Scientist: The target is heme-binding protein 1 from Osteoglossocephalai, and the binder is an 88-residue minibinder.

Target sequence: MFNMLKNSLFGNTEDTEYKLLSSETKNGVRYEVRRYDAAKYASISSEGRSYDQVTGELVRKLLMYIGGSNEQGEAMGIAFPIIIAVYPRNDGVLSRRLAAAIRIPSTYQQSPPTPTDGAISIEERPGMTVYTLQFGGFAGETEFRAEASRLTRTLGETAPFQRKQYFCCSYDPPLKPYGRRNEVWFLQEEP

Starting binder: MSRYERLARRIMRNPFLTQIDKVVLEERLIFLLRRNARLRRELGPGSEVLSEEEVIEMAEAALDAFEEAMEERLRREEEEEEEEEEEQ

Predicted starting complex, target first:
Amino acid sequence: MFNMLKNSLFGNTEDTEYKLLSSETKNGVRYEVRRYDAAKYASISSEGRSYDQVTGELVRKLLMYIGGSNEQGEAMGIAFPIIIAVYPRNDGVLSRRLAAAIRIPSTYQQSPPTPTDGAISIEERPGMTVYTLQFGGFAGETEFRAEASRLTRTLGETAPFQRKQYFCCSYDPPLKPYGRRNEVWFLQEEP
Amino acid sequence: MSRYERLARRIMRNPFLTQIDKVVLEERLIFLLRRNARLRRELGPGSEVLSEEEVIEMAEAALDAFEEAMEERLRREEEEEEEEEEEQ
């Protein structure tokens, strides 16, 4: 049984907690409205390269930080989802500006380990309410863009969400053949 | 090419893994191998800490099982698409 390897590789993972505000179905599309509390994230950004060119490199650097490449030598677990902030142009094509982030695990939130890589910053993000569309399968830029378009059409022109950026969220450790969770998050605008 | 290098290449070329999956798997393997090497030096031979060879063997077996499951999933999805087309 290879559950021992899976636990050795990915034990101490957690999913980021949230408060479910509503679960909606509109025109056959299910989405949620969720509240996420303020929290600290490890973040790293890139300009000039596309989603598929750069996200692996950014995530690798974040995982090195999580795994002990920090001043304290702390090996932390992964707090899912892995989040990629993207910036669509008016036609939906993603600009070459993007940022990867992973939430600091709950037990380190008060005093996150200090990054040794100057490209990584510890960023406190305010509490936020998001429209969330979950979808399955294996997702890259193309799939996230398609689901972002679907969520936009579902919410409609008058819904109060941020249109200048959205988040591409990936859950689940690798080697999961079924039930994979990907999400698009749109920030709800304050009234 | 070393056994680890063959494993890494198999991960990076895997048609069922996203780019993020590949990176997460590879980086966590590197982390585990480094930690285990350190612990085995500290605890000595005979410890129950998995060796590099054992970690690689388990990773290969996990990839084997994953790929088999993904091939079965794709076959099942093909069957569902055929049923939908017949219903239309």

What does the site look like?

Colleague: It is largely nonpolar, with target Leu9, Val59 and Leu63 on helices and Phe138, Pro174, Leu175 and Pro177 on loops. Its charged residues include Arg60 and Arg180. The binder meets it mainly with its second and third helices. All the structures and binding changes here are computed by a model, with nothing measured.

Scientist: Each trial is compared with the best design so far, the parent sequence. Binder Glu27, in helix 2, rests against target Arg60 and Leu63 and forms a salt bridge with the arginine. What's the verdict on E27L?

Colleague: Unfavourable, with weaker predicted binding, so it is dropped. Leucine touches both residues but cannot pair with a charge, which probably explains the loss. Binder contacts with target Leu5, Ser8 and Ala75 also disappear.

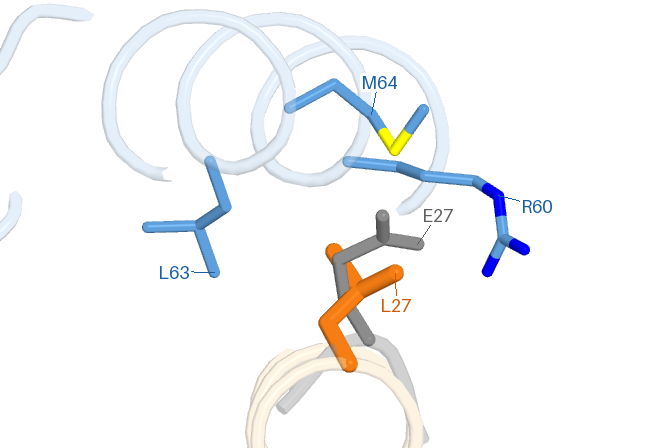
E27L beside target Arg60, Leu63 and Met64, with the old side chain gray, the new one orange and target residues blue. Dashes in these pictures mark polar contacts in a single prediction; the text follows the consensus of the predictions, so the two can differ.

Scientist: Binder Leu17, in a loop, only grazes target Pro174 and Leu175. What's L17M likely to do to binding?

Colleague: It is predicted to enhance it, and Met17 enters the parent sequence. Methionine brushes the same pair just as lightly, while binder Ile20 gains contact with target Ile84. The benefit may be indirect, since methionine's own contacts don't explain it.

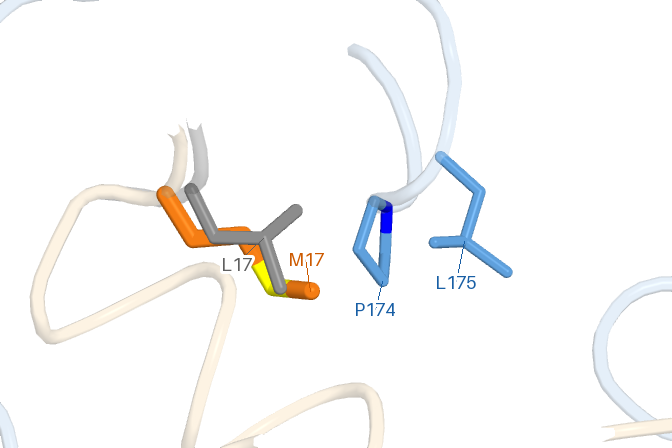
L17M near target Pro174 and Leu175.

Scientist: Binder Glu26, in helix 2, also forms a salt bridge with target Arg60. Does E26Y impair binding?

Colleague: Yes, modelled binding is severely impaired, so Glu26 stays. Tyrosine finds no lasting partner, and binder Leu29 loses touch with target Leu9. Giving up a charge pair for nothing in return is a plausible cause.

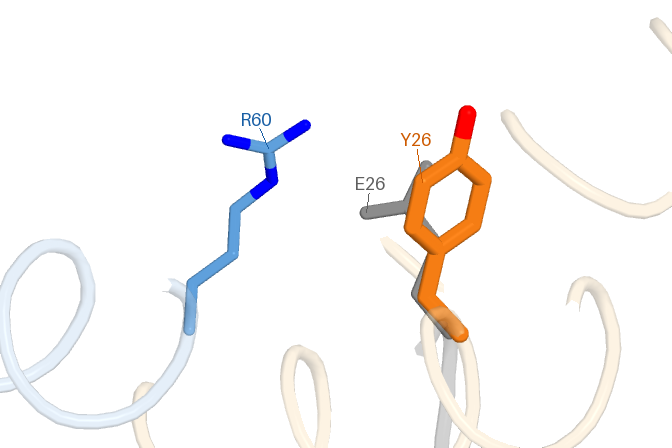
E26Y with target Arg60.

Scientist: Binder Leu29 in helix 2 touches target Leu9, and binder Leu63 in helix 3 touches target Leu175. Could L29F with L63I boost affinity?

Colleague: No, the pair is expected to reduce binding, and neither is kept. Phe29 reaches target Leu5 as well as Leu9, and Ile63 still meets Leu175. The new shapes may fit less comfortably, but the contacts don't explain the decline, and neither replacement can be blamed alone.

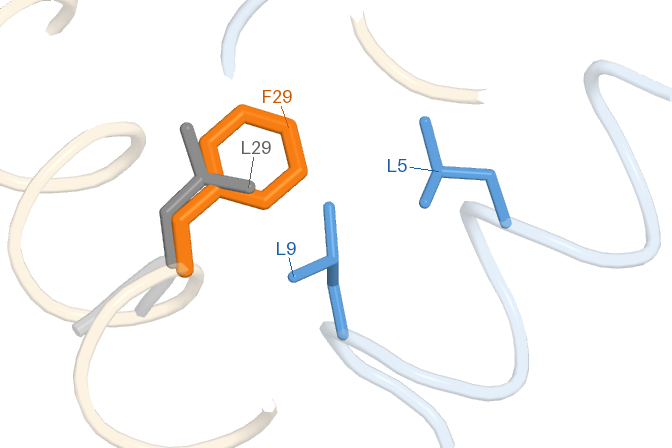
L29F beside target Leu5 and Leu9.

Scientist: Binder Phe66, in helix 3, lies against target Phe138, Leu175, Lys176 and Pro177. What's the verdict on F66V?

Colleague: Unfavourable: computed binding weakens, so Phe66 remains. Valine keeps Leu175 and Pro177 but misses Phe138 and Lys176. Contacts shift elsewhere too, with binder Ala69 gaining a backbone hydrogen bond to target Tyr178 and binder Arg73 losing its hold on Pro177 and Tyr178. Valine seems too small to span these loops.

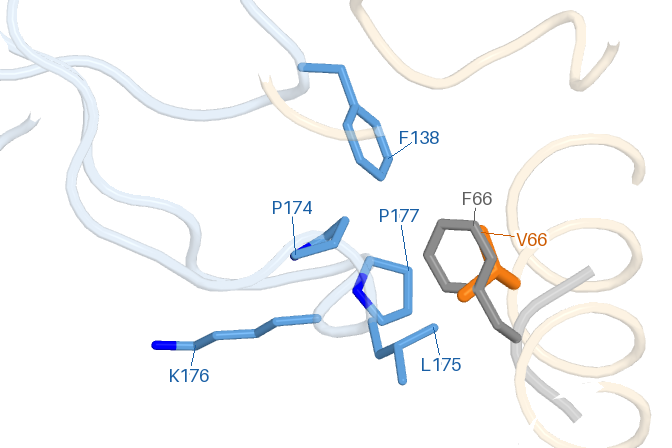
F66V with target Phe138, Leu175, Lys176 and Pro177.

Scientist: Back to binder Glu27, which pairs with target Arg60 and touches target Leu63. What's E27K likely to do?

Colleague: Diminish binding sharply, by prediction, so it is discarded. The model cannot place this binder reliably, leaving no contacts to read. Repulsion between lysine and Arg60 is a reasonable guess.

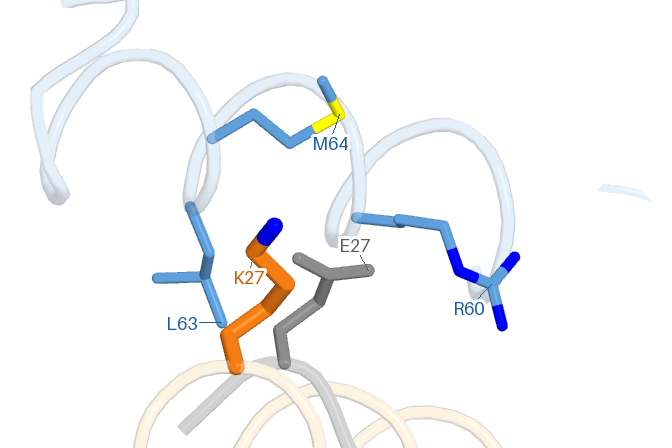
E27K with target Arg60, Leu63 and Met64.

Scientist: Does F66S impair binding, given that it removes the binder's ring from target Phe138, Leu175, Lys176 and Pro177?

Colleague: Yes, predicted binding suffers, and the parent sequence stands. Small, polar serine retains only Leu175. Together with valine, it suggests that this patch favours a broad hydrophobic side chain.

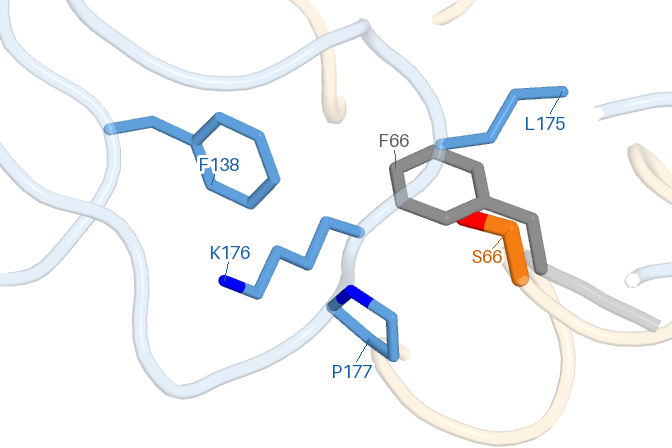
F66S with target Phe138, Leu175, Lys176 and Pro177.

Scientist: Binder Ile20, early in helix 2, nestles against target Thr55, Val59 and Ile84. Could I20F boost affinity?

Colleague: No, modelled binding stays about level, so Ile20 is retained. Phenylalanine keeps Thr55 and Val59 and trades Ile84 for Gly56. Binder Glu26 and Glu27 both lose their salt bridges to Arg60, while new packing on target Leu63, Met64 and Leu175 may compensate. Losing those bridges evidently doesn't always carry a net cost.

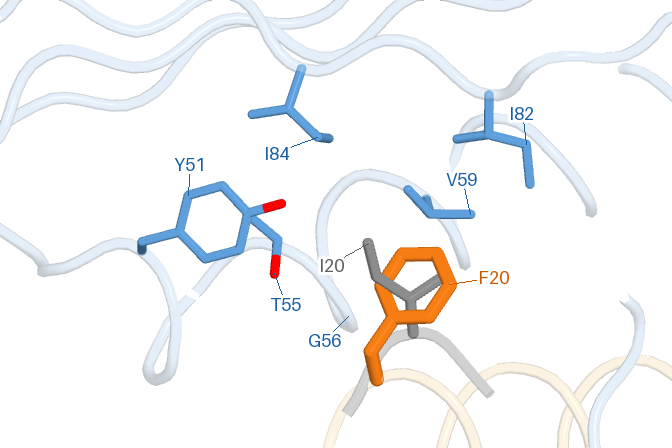
I20F among target Thr55, Gly56, Val59 and Ile84.

Scientist: Binder Thr18, in the loop before helix 2, leans on target Phe138. What's the verdict on T18W?

Colleague: Strongly unfavourable, with much weaker predicted binding, so threonine stays. No trustworthy arrangement of the complex emerges. Tryptophan may be too bulky for the space beside Phe138, though there are no contacts to confirm that.

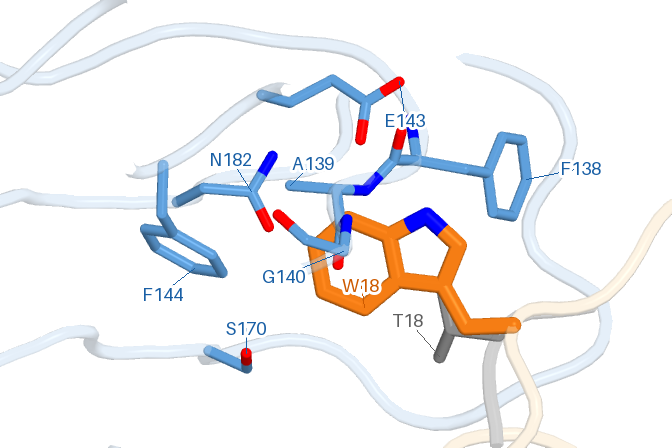
T18W laid onto the earlier design's pose, near target Phe138, Ala139, Phe144 and Ser170.

Scientist: What's E27Y likely to do, putting a ring where the binder's glutamate meets target Arg60 and Leu63?

Colleague: It is expected to diminish binding greatly and isn't carried forward. Tyrosine leaves Arg60 and lies against target Leu63, Gly67 and Ile78. Binder Arg28 gains a hydrogen bond, but binder Ile20, Val24 and Phe31 each lose some packing. Leucine, lysine and tyrosine all lack glutamate's negative charge, which suggests that it matters here.

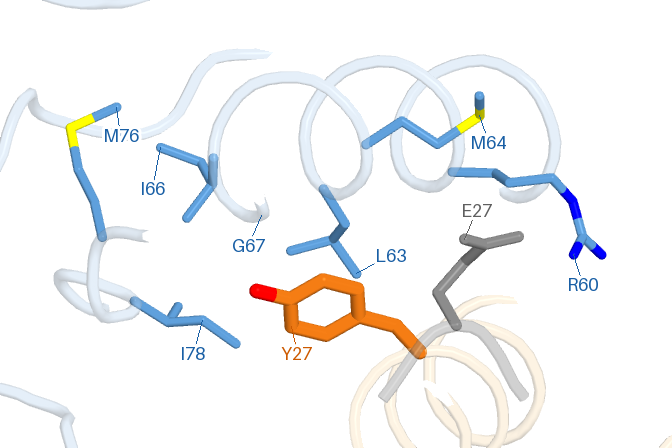
E27Y among target Arg60, Leu63, Gly67 and Ile78.

Scientist: Binder Phe31 in helix 2 contacts target Gly67 and Ala75, and binder Met58 in helix 3 contacts target Met4 and Leu5. Does F31V with M58Q impair binding?

Colleague: No, it improves predicted binding, and both join the parent sequence. Val31 keeps only Gly67, Gln58 sits against target Met1 and Leu5, and binder Arg28 gains a hydrogen bond to the backbone of target Met76. Perhaps the smaller valine lets helix 2 settle, or glutamine suits a partly exposed edge. No trial separates their effects.

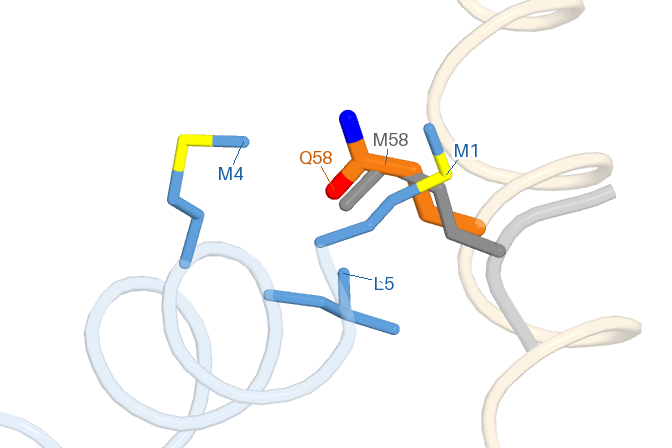
M58Q beside target Met1, Met4 and Leu5.

Scientist: In this parent sequence, binder Ile20 touches just target Val59. Could I20P boost affinity?

Colleague: No, computed binding drops steeply, so proline is rejected. The binder's placement becomes uncertain. Proline restricts the backbone and lacks an amide hydrogen, so it may distort the approach into helix 2 in a way phenylalanine doesn't.

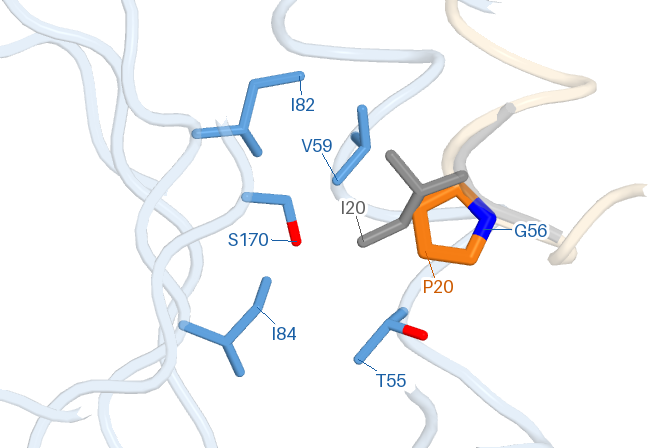
I20P laid onto the earlier design's pose, near target Thr55, Val59, Ile82 and Ile84.

Scientist: Binder Arg73, in helix 3, hydrogen-bonds to the backbone of target Pro177 and rests on Tyr178. What's the verdict on R73L?

Colleague: Neutral. Predicted binding is essentially unchanged, and Arg73 stays. Leucine gives up the hydrogen bond but still meets Tyr178, so nonpolar contact with that ring may be enough.

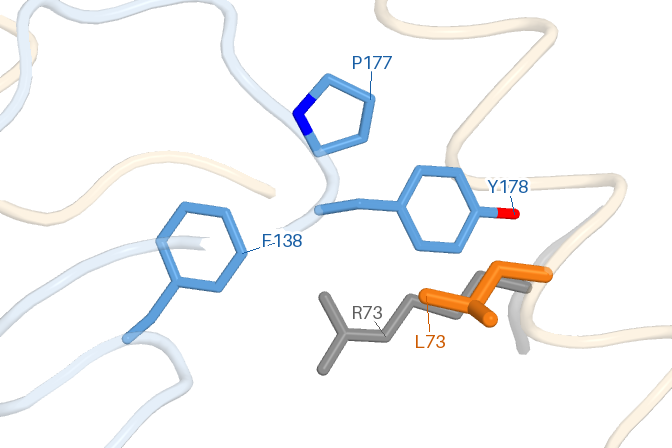
R73L with target Phe138, Pro177 and Tyr178.

Scientist: Binder Met12, in helix 1, skims target Arg60, while binder Ile20 contacts Val59. What's M12D with I20L likely to do?

Colleague: Next to nothing in the model, so neither is adopted. Asp12 makes no stable contact, Leu20 touches target Val59 and Ile82, and binder Met17 settles against target Leu175. Position 20 seems to accept several hydrophobic shapes, although the two replacements could be offsetting each other.

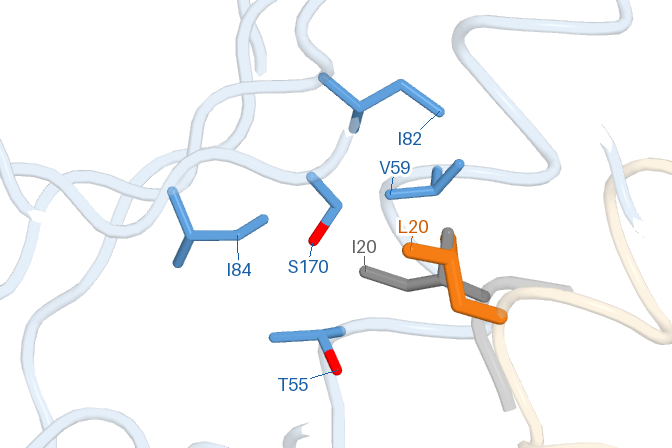
I20L among target Thr55, Val59, Ile82 and Ile84.

Scientist: Binder Glu80, far along helix 3, has no persistent contact with the target. Does E80G impair binding?

Colleague: No, modelled binding is left about intact, and the parent sequence is unchanged. Glycine doesn't engage the target either. It can loosen a helix, but this position is probably too far from the interface to matter.

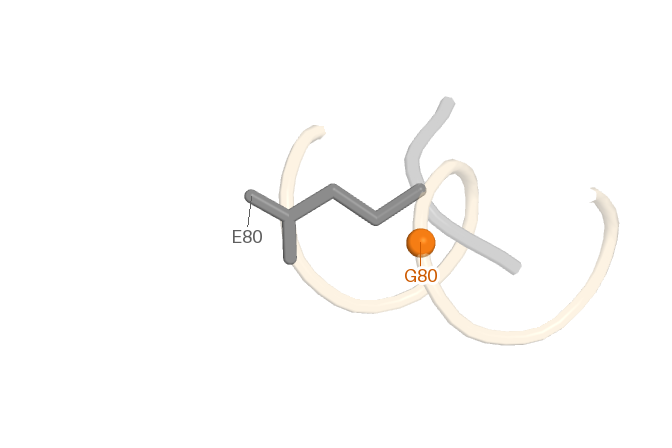
E80G, with no target residue close enough to draw.

Scientist: Which design comes out best overall?

Colleague: The one carrying L17M, F31V and M58Q. It is predicted to bind far better than the starting binder, and its interface is modelled with confidence.

Final binder: MSRYERLARRIMRNPFMTQIDKVVLEERLIVLLRRNARLRRELGPGSEVLSEEEVIEQAEAALDAFEEAMEERLRREEEEEEEEEEEQ

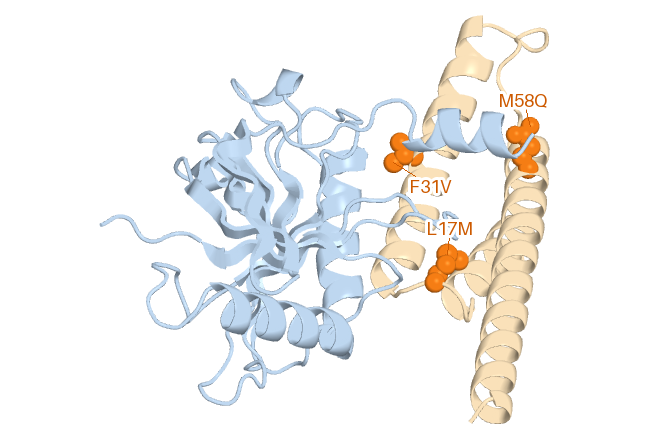
The whole final complex, with the target pale blue, the binder pale orange and the side chains changed by L17M, F31V and M58Q as orange spheres.

Scientist: So what does this target want from a binder?

Colleague: The predictions favour glutamates at binder positions 26 and 27 facing target Arg60, and a large hydrophobic side chain like Phe66 across target Phe138, Leu175 and Pro177. They also favour a compact residue at binder position 18, a hydrophobic one at 20, methionine at 17, and Val31 together with Gln58. Binder positions 73 and 80 look more forgiving.

Binder Asp21 pairs with target Arg180, and binder Val24, Leu25 and Arg28 cover nonpolar parts of the site, though no trial tests them. The predictions argue against leucine, lysine or tyrosine at binder position 27, tyrosine at 26, tryptophan at 18, proline at 20, small side chains at 66, and L29F combined with L63I.